The target is a JAB domain-containing protein.

Target sequence: MRGSSVSPVLHHPDEVSGDITGGHLESPAVKETIAGLAQRGSWEDLWRVAHSMSREVSVLFDSEGSIWVDVGTAGQVRLAPPQGARIPFRLWVHTHPWDAYWSETDLGTLAAYSRILESALVLGHDHMKRARRLGASDTEALAGDGPLSNWSSEPCLPYGAITGGGGGR

Starting nanobody (both chains numbered sequentially): QVQLVESGGGLVQAGGSLRLSCAASGSDSFVDILGWYRQAPGKERELVAAINELIGLTYYADSVKGRFTISRDNAKNTVYLQMNSLKPEDTAVYYCAAGLNMDRFDYWGQGTQVTVSS

This is the structural model for those sequences.
């Protein structure tokens, strides 16, 4: 059976929470809602869905804009490209249980996929981290040599506004 | 900080075409999406089209689907809105906007007037 992408469809919160409470963490309603949140870039809400499931979640955007969703364990989800996903991958998003940082496993993934992955996000409870393939940028790299030298070292990106003169959200 | 400067607005007859440009300068780690909003007098500002640069996906309001096309020239750091088959209902001030995602736009241009006459 060939793999298929997930339709980005936001389902009613009651249906999603009902499936999660019922243990149906890979139902169409759950996975389609995750894809829909990812399509909108609603990263904080995506993290909250994963958190409510007590699972790490992976979302992959392929070269044609198709969205692929994997539900991992409470403490791990891997980038596991399905056979149907088209390279290069535009973005790989995954959630952490709480804090967003590049774990040793995450750095291994960025190194292994440095030729076919263009960007990555790791989501935490109140911020995310991003890595992008370096071009003619003046951004620091994750490492001085090797495959990680192709990836940007970027600051934390809080979901709420950072303002010099006002409140955040 | 990011500055956004729109251009290309003007007066056009119904059925005509117009192309808006938005030149972006500066930088902010919180900018992954660029888009166009519009506001007609007495109405709320509404999203018209957006492009998420990290994902590479585009979004359109239902009222403009099939008529408007958003695009980007990375070399010029410029976002375009090609507006075809214009209707009087498209008359508005068009604003370029930039931010983190569809739920958060922190930077706004000054606006450019588009007027579509019958």
């Amino acid at each position: 059976m060939r793999g298929s992408s997930v339709s980005p469809v936001l389902h009613h919160p009651d249906e999603v929470s009902g499936d999660i409470t019922g243990g149906h963490l890979e139902s169409p309603a759950v996975k389609e809602t995750i894809a829909g949140l990812a399509q909108r870039g609603s990263w904080e809400d995506l993290w909250r869905v994963a958190h409510s499931m007590s699972r790490e979640v992976s979302v992959l955007f392929d070269s044609e804009g198709s969205i692929w969703v994997d539900v991992g364990t409470a403490g791990q989800v891997r980038l596991a490209p399905p056979q149907g996903a088209r390279i290069p991958f535009r973005l790989w998003v995954h959630t952490h249980p709480w804090d967003a940082y590049w774990s040793e496993t995450d750095l291994g993934t960025l190194a292994a996929y440095s030729r076919i992955l263009e960007s990555a996000l790791v989501l935490g409870h109140d911020h995310m981290k991003r890595a992008r393939r370096l071009g003619a940028s003046d951004t620091e790299a994750l490492a001085g040599d090797g495959p990680l030298s192709n990836w940007s070292s970027e600051p934390c990106l809080p979901y709420g506004a950072i303002t010099g003169g006002g409140g955040g959200r | 900080q990011v500055q956004l400067v729109e251009s290309g607005g003007g007066l056009v007859q119904a059925g005509g075409s117009l192309r808006l440009s938005c030149a972006a300068s500066g930088s902010d780690s919180f900018v992954d999406i660029l888009g166009w909003y519009r506001q007609a007098p007495g109405k709320e500002r509404e999203l018209v089209a957006a492009i998420n640069e990290l994902i590479g996906l585009t979004y359109y309001a239902d009222s403009v689907k099939g008529r408007f096309t958003i695009s980007r020239d990375n070399a010029k750091n410029t976002v375009y809105l090609q507006m075809n088959s214009l209707k009087p209902e498209d008359t508005a001030v068009y604003y370029c906007a930039a931010g983190l995602n569809m739920d958060r736009f922190d930077y706004w241009g000054q606006g450019t007037q588009v007027t579509v006459s019958s």

All structures and changes in binding described here were computed, not measured.

## Step 1: L100Q

The binder's L100, in CDR3, rested against target M128. L100Q made predicted binding far weaker. No reliable pose emerged, so any reason is tentative, but the starting design may have depended on that hydrophobic contact.

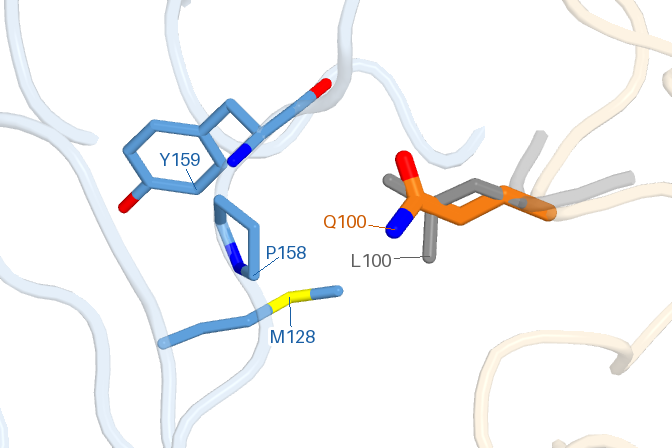
L100Q near target M128, P158 and Y159, with the old side chain gray, the new one orange and target residues blue. In every panel, a dashed line is a polar contact in that particular model; the description keeps to bonds found in a majority of the models.

## Step 2: L54I/Y59N/R104M

In CDR2, L54 touched target L91, L121, R130 and R132, and Y59 hydrogen-bonded to the backbone of target Q39. In CDR3, R104 bonded to the target backbone at P158, Y159 and G160.

The L54I/Y59N/R104M variant looked like a much worse binder than the starting design in the prediction. It could not be placed with confidence. Losing the polar anchors at 59 and 104 may have contributed, but the changes were not separated.

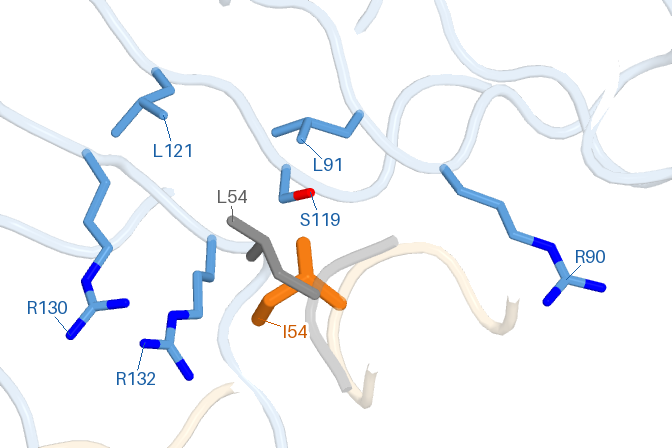
L54I with target R90, L91, L121, R130 and R132.

## Step 3: F30W/I55T/G56R

F30, in CDR1, lay against target L157, P158 and I162. In CDR2, I55 touched target W43 and F61, while G56 only grazed target R90.

With F30W/I55T/G56R, the modelled complex was more stable, and this became the current lead. W30 kept target L157 and I162. T55 met target F61 and L91 and made a backbone hydrogen bond to R90. R56 formed a salt bridge with target E118 and lay along R90 despite their like charges. Better engagement of the R90 strand plausibly helped, though no single change could be credited.

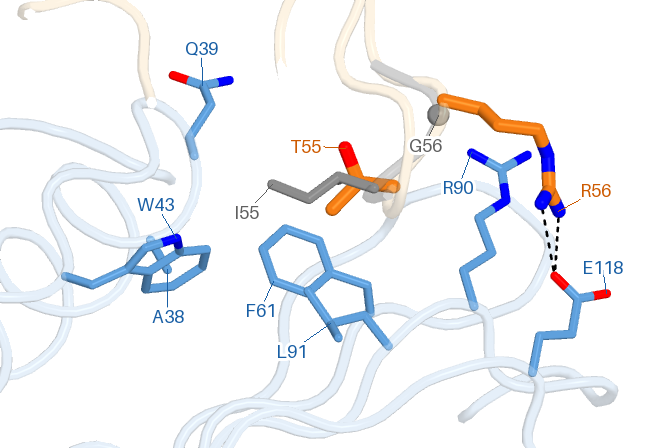
I55T and G56R with target W43, F61, R90, L91 and E118.

## Step 4: L100Q

In the current lead, L100 touched target M128 and Y159. Carrying L100Q, the binder roughly matched the lead in predicted binding, and the change was not kept.

Q100 hydrogen-bonded to the backbone of target G160, while R104 lost its bond to target Y159. The contrast with step 1 suggests that the strengthened binder relied less on leucine here.

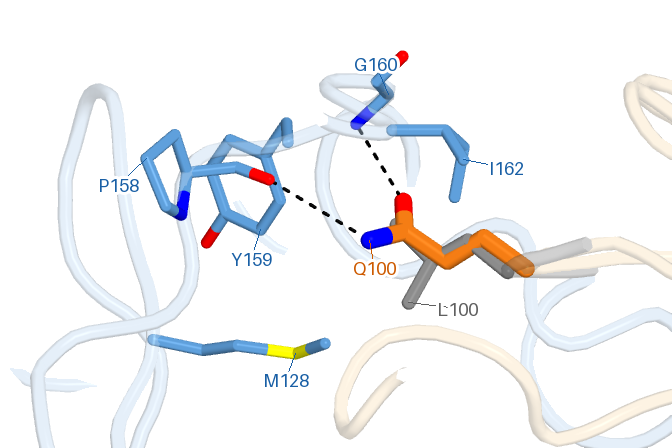
L100Q with target M128, Y159, G160 and I162.

## Step 5: T55V/M102L/R104D

T55 sat against target F61 and L91. In CDR3, M102 lay along target R40 with a backbone-to-backbone hydrogen bond, and R104 bonded to the backbone of target Y159.

T55V/M102L/R104D weakened predicted binding and was dropped. V55 and L102 preserved the old contacts, but D104 paired with target R169, the pose shifted, and N101 lost its bond to target G41. The charge reversal was a plausible cause, although it was not isolated.

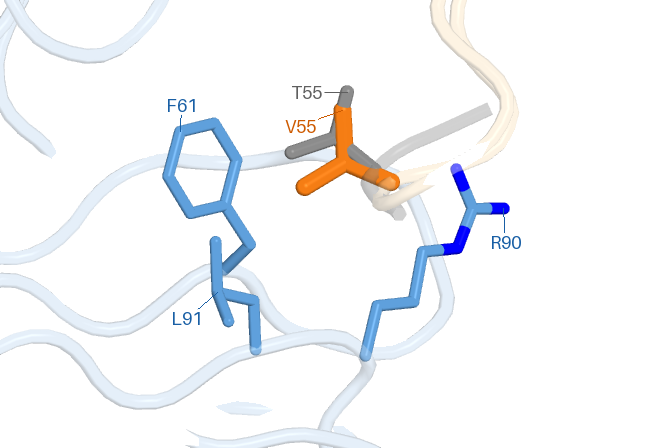
T55V with target F61, R90 and L91.

## Step 6: L54I

L54 reached target L91, L121, R130 and R132. The L54I variant was predicted to be a better binder than the current lead, and replaced it.

I54 retained only target L91, but S29 in CDR1 gained hydrogen bonds to target R130 and R132. Isoleucine branches closer to the backbone, which may have let the neighboring loop settle against those arginines. A change from the unsuccessful step 2 thus helped when made alone on this background.

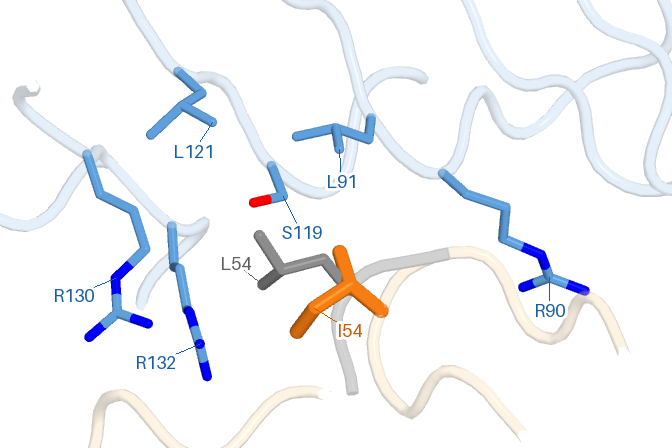
L54I with target L91, L121, R130 and R132.

## Step 7: I54A/R56H/F105S

I54 touched target L91, R56 lay along target R90, and F105 in CDR3 had no consistent partner. Once the binder acquired I54A/R56H/F105S, the computed complex was less stable, so the lead stood.

H56 hydrogen-bonded to target R90, but A54 lost L91 and S29 lost a bond to target R130. Alanine was probably too short for this site, though the other changes may have mattered too.

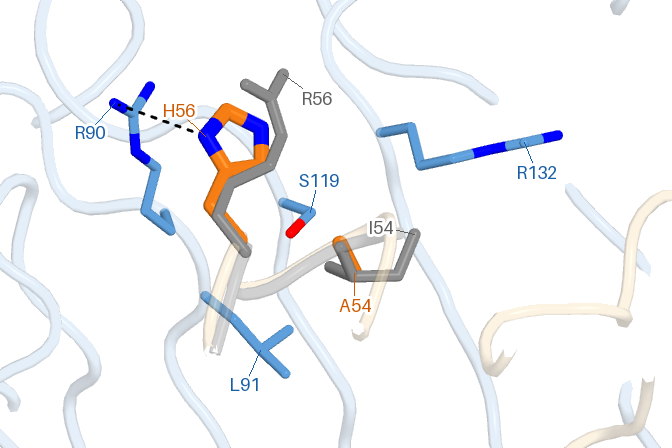
R56H and I54A with target R90, L91, S119 and R132.

## Step 8: W30F/R56H/N101K

W30 covered target M128, R130 and L157, and R56 touched target R90. N101, in CDR3, hydrogen-bonded to the backbone of target G41.

The binder carrying W30F/R56H/N101K fell far short of the current lead in predicted binding. Of those partners, F30 kept only L157, H56 still touched R90, and K101 met G41 without the bond. The smaller ring and an added positive charge near target R40 could both have hurt.

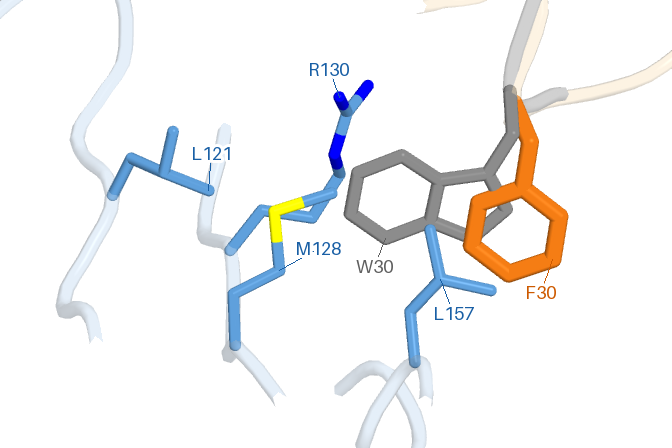
W30F with target L121, M128, R130 and L157.

## Step 9: Y107R

Y107, at the end of CDR3, had no lasting target contact. Y107R made binding weaker in the model and was set aside.

R107 bonded to the backbone of target T163, but the pose moved. S29 lost bonds to target R130 and R132, and W30 left target M128. The new bond apparently did not repay the disturbance to CDR1.

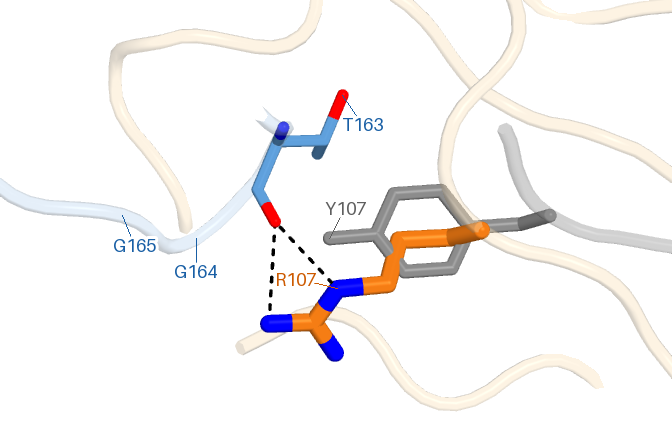
Y107R with target T163, G164 and G165.

## Step 10: T55Y/N101T/Y107L

T55 touched target F61 and L91, N101 bonded to target G41, and Y107 had no regular partner. Computationally, T55Y/N101T/Y107L looked like a worse binder than the current lead.

It adopted a different pose. Y55 left target F61 and lay against L91, S119 and L121, T101 bonded to the target backbone at G41 and W43, and L107 touched target I162. The aromatic ring may have been too bulky for threonine's place.

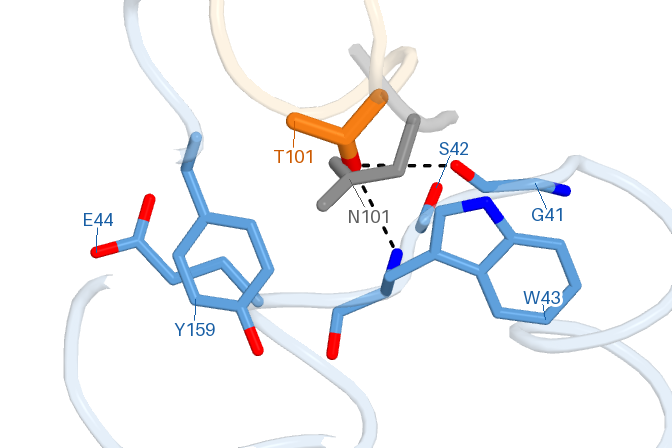
N101T with target G41, S42, W43 and Y159, the old binder laid onto the new pose.

## Step 11: D28S/T55W/N101L

D28, in CDR1, had no persistent contact. T55 still met target F61 and L91, and N101 bonded to target G41.

With D28S/T55W/N101L, the complex was predicted to be much less stable, and the lead was retained. No dependable pose was found. Bulk at 55 was again a suspect, as was removing the polar side chain at 101.

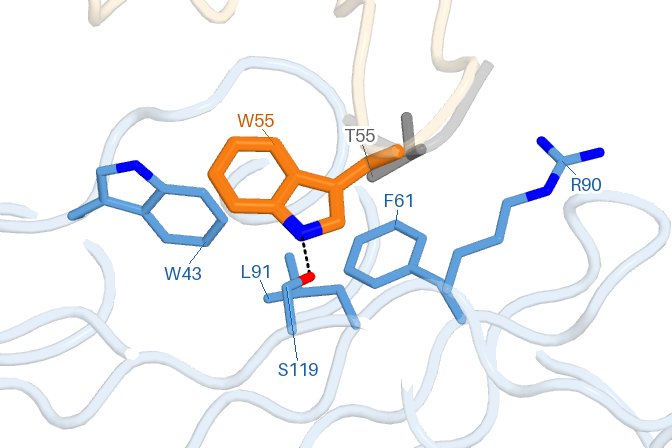
T55W with target W43, F61, R90, L91 and S119.

## Step 12: M102L

M102 lay against target R40, their backbones hydrogen-bonded. Carrying M102L, the binder was about level with the current lead in predicted binding, and the change was not adopted.

L102 reproduced both interactions, suggesting that either hydrophobic side chain could cover the arginine's aliphatic stem. Elsewhere, D106 gained a bond to target T163 and S29 lost one to target R130.

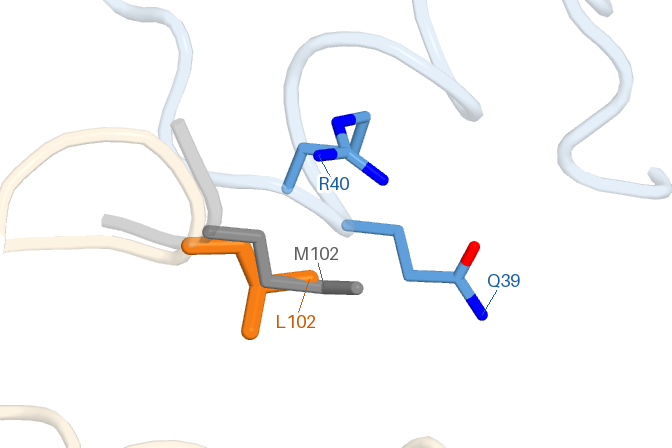
M102L with target Q39 and R40.

## Step 13: T55I/L57M/R104N

T55 touched target F61 and L91, L57 in CDR2 touched target F61, G65 and I67, and R104 rested on target I162. T55I/L57M/R104N left predicted binding essentially unchanged, so the lead stayed.

I55 kept threonine's partners, M57 turned to target Q39, and N104 made no steady contact. W30, L100 and Y107 all picked up target I162, perhaps offsetting the losses.

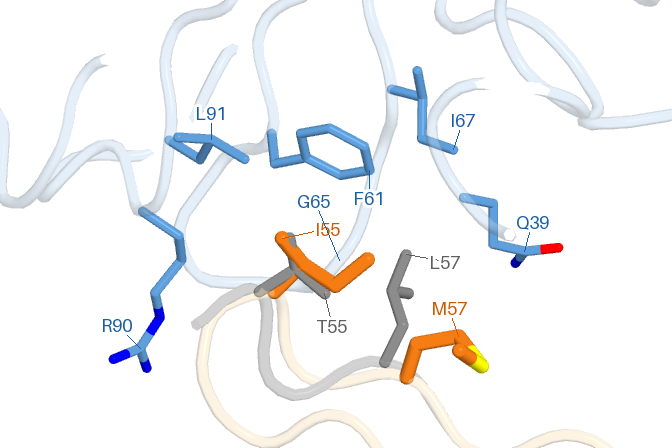
T55I and L57M with target Q39, F61, G65, I67 and L91.

## Step 14: L100Q/M102L/F105M

L100 touched target M128, M102 held target R40, and F105 had no stable contact. The L100Q/M102L/F105M variant was predicted to bind better than the current lead and took its place.

Q100 and Y107 now lay against target I162, L102 kept R40, and M105 remained without a partner. N101 lost its bond to target G41, and S29 its bond to target R132. Neither L100Q nor M102L had helped alone, so F105M or the combination may have reshaped CDR3, but the contacts did not clearly explain the gain.

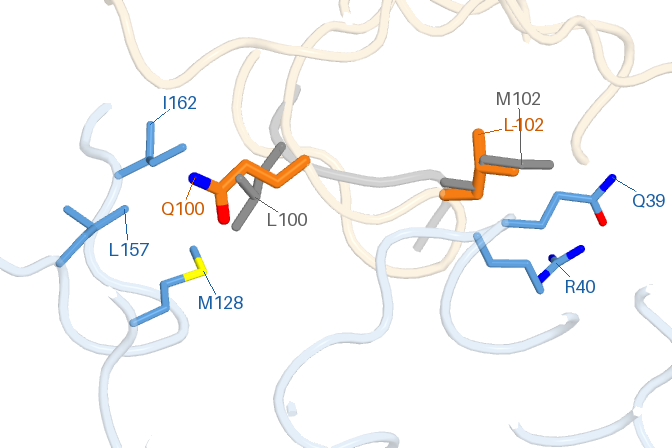
L100Q and M102L with target R40, M128, L157 and I162.

## Step 15: W30S/T55F/Y59E

W30 spanned target M128, R130, L157 and I162, T55 touched target F61 and L91, and Y59 only brushed target R40. After W30S/T55F/Y59E, the modelled complex was far less stable, and the variant was discarded.

The pose shifted. S30 kept only target I162, F55 left target F61 as tyrosine had, E59 touched target Q39, and S29 lost its bonds to target R130. Shrinking 30 while enlarging 55 likely unseated both loops.

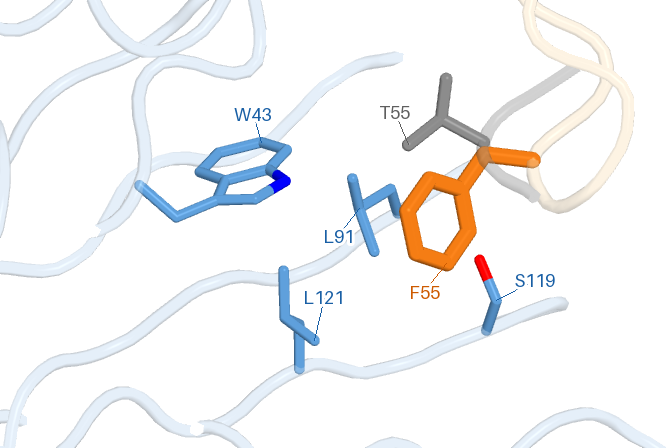
T55F with target W43, L91, S119 and L121, the old binder laid onto the new pose.

## Step 16: I33R/L102D/R104N

I33, in CDR1, skimmed target R40, L102 held that same arginine, and R104 no longer had a steady partner. The binder carrying I33R/L102D/R104N greatly underperformed the current lead in predicted binding.

In a shifted pose, R33 pressed against target R40, while D102 hardly reached it and lost the backbone bond. D106 and Y107 left target I162. Aspartate formed no salt bridge, so R40 seemed to favor hydrophobic cover from 102, and the nearby positive charge at 33 may have added strain.

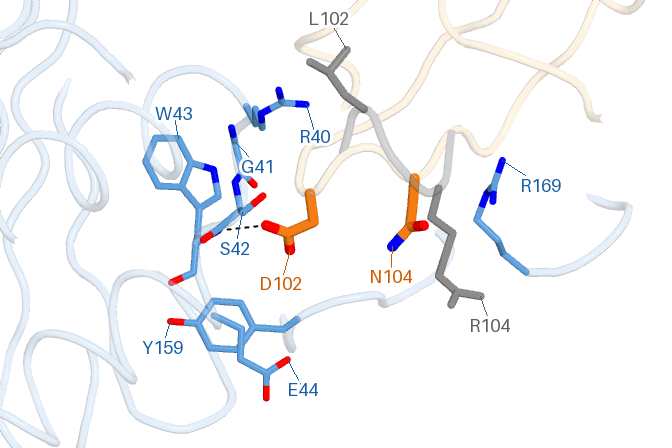
L102D and R104N with target R40, G41, W43 and Y159, the old binder laid onto the new pose.

## Step 17: S29D/L57D/D106E

S29 hydrogen-bonded to target R130, L57 touched target F61 and G65, and D106 in CDR3 rested on target I162. S29D/L57D/D106E reduced predicted binding and was not kept.

D29 retained the backbone bond to target R130 and added a salt bridge with R132, while E106 stayed on target I162. D57 left target F61 and G65 to bond with Q39. Losing that hydrophobic contact may have outweighed the new salt bridge.

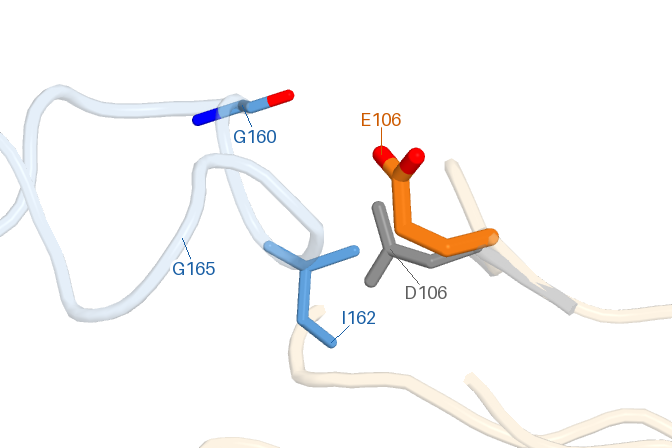
D106E with target G160, I162 and G165.

## The overall best design

The step 14 design, carrying F30W/L54I/I55T/G56R/L100Q/M102L/F105M, was predicted to bind far better than the start, with a confidently modelled interface.

Final sequence: QVQLVESGGGLVQAGGSLRLSCAASGSDSWVDILGWYRQAPGKERELVAAINEITRLTYYADSVKGRFTISRDNAKNTVYLQMNSLKPEDTAVYYCAAGQNLDRMDYWGQGTQVTVSS

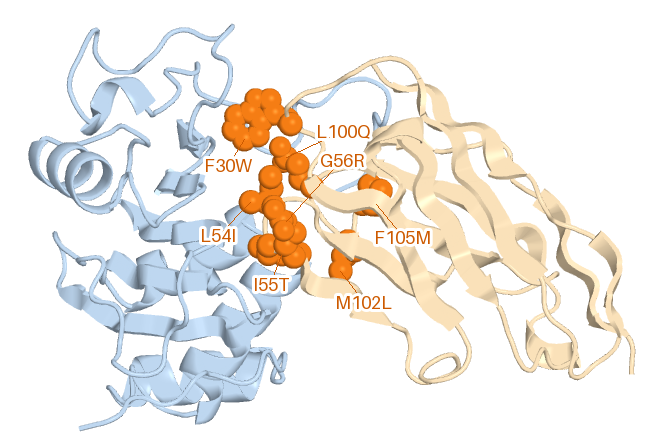
The final complex, with the target pale blue, the binder pale orange and side chains that differ from the start as orange spheres.

## What this target wants

In CDR1, the predictions favored tryptophan at 30, spanning target M128, R130, L157 and I162, with serine at 29 bonding to target R130. In CDR2, they favored isoleucine at 54 against target L91, a compact branched residue at 55 against target F61 and L91, and a hydrophobic residue at 57. Arginine at 56 was accommodated beside target R90 despite its charge.

In CDR3, they favored leucine or methionine at 102 against target R40, with D103 supplying the salt bridge to that arginine and N101 beside target G41. Q100, D106 and Y107 gathered around target I162, although the effect of glutamine at 100 depended on the rest of the binder.

The predictions disfavored arginine at 107, as well as variants with an aromatic residue at 55, a smaller residue at 30, alanine at 54, or aspartate at 57, 102 or 104. Apart from Y107R, those warnings came from combined changes and are less certain. Across these designs, a new hydrogen bond or salt bridge was generally a poor trade when it came with lost hydrophobic contact or a displaced pose.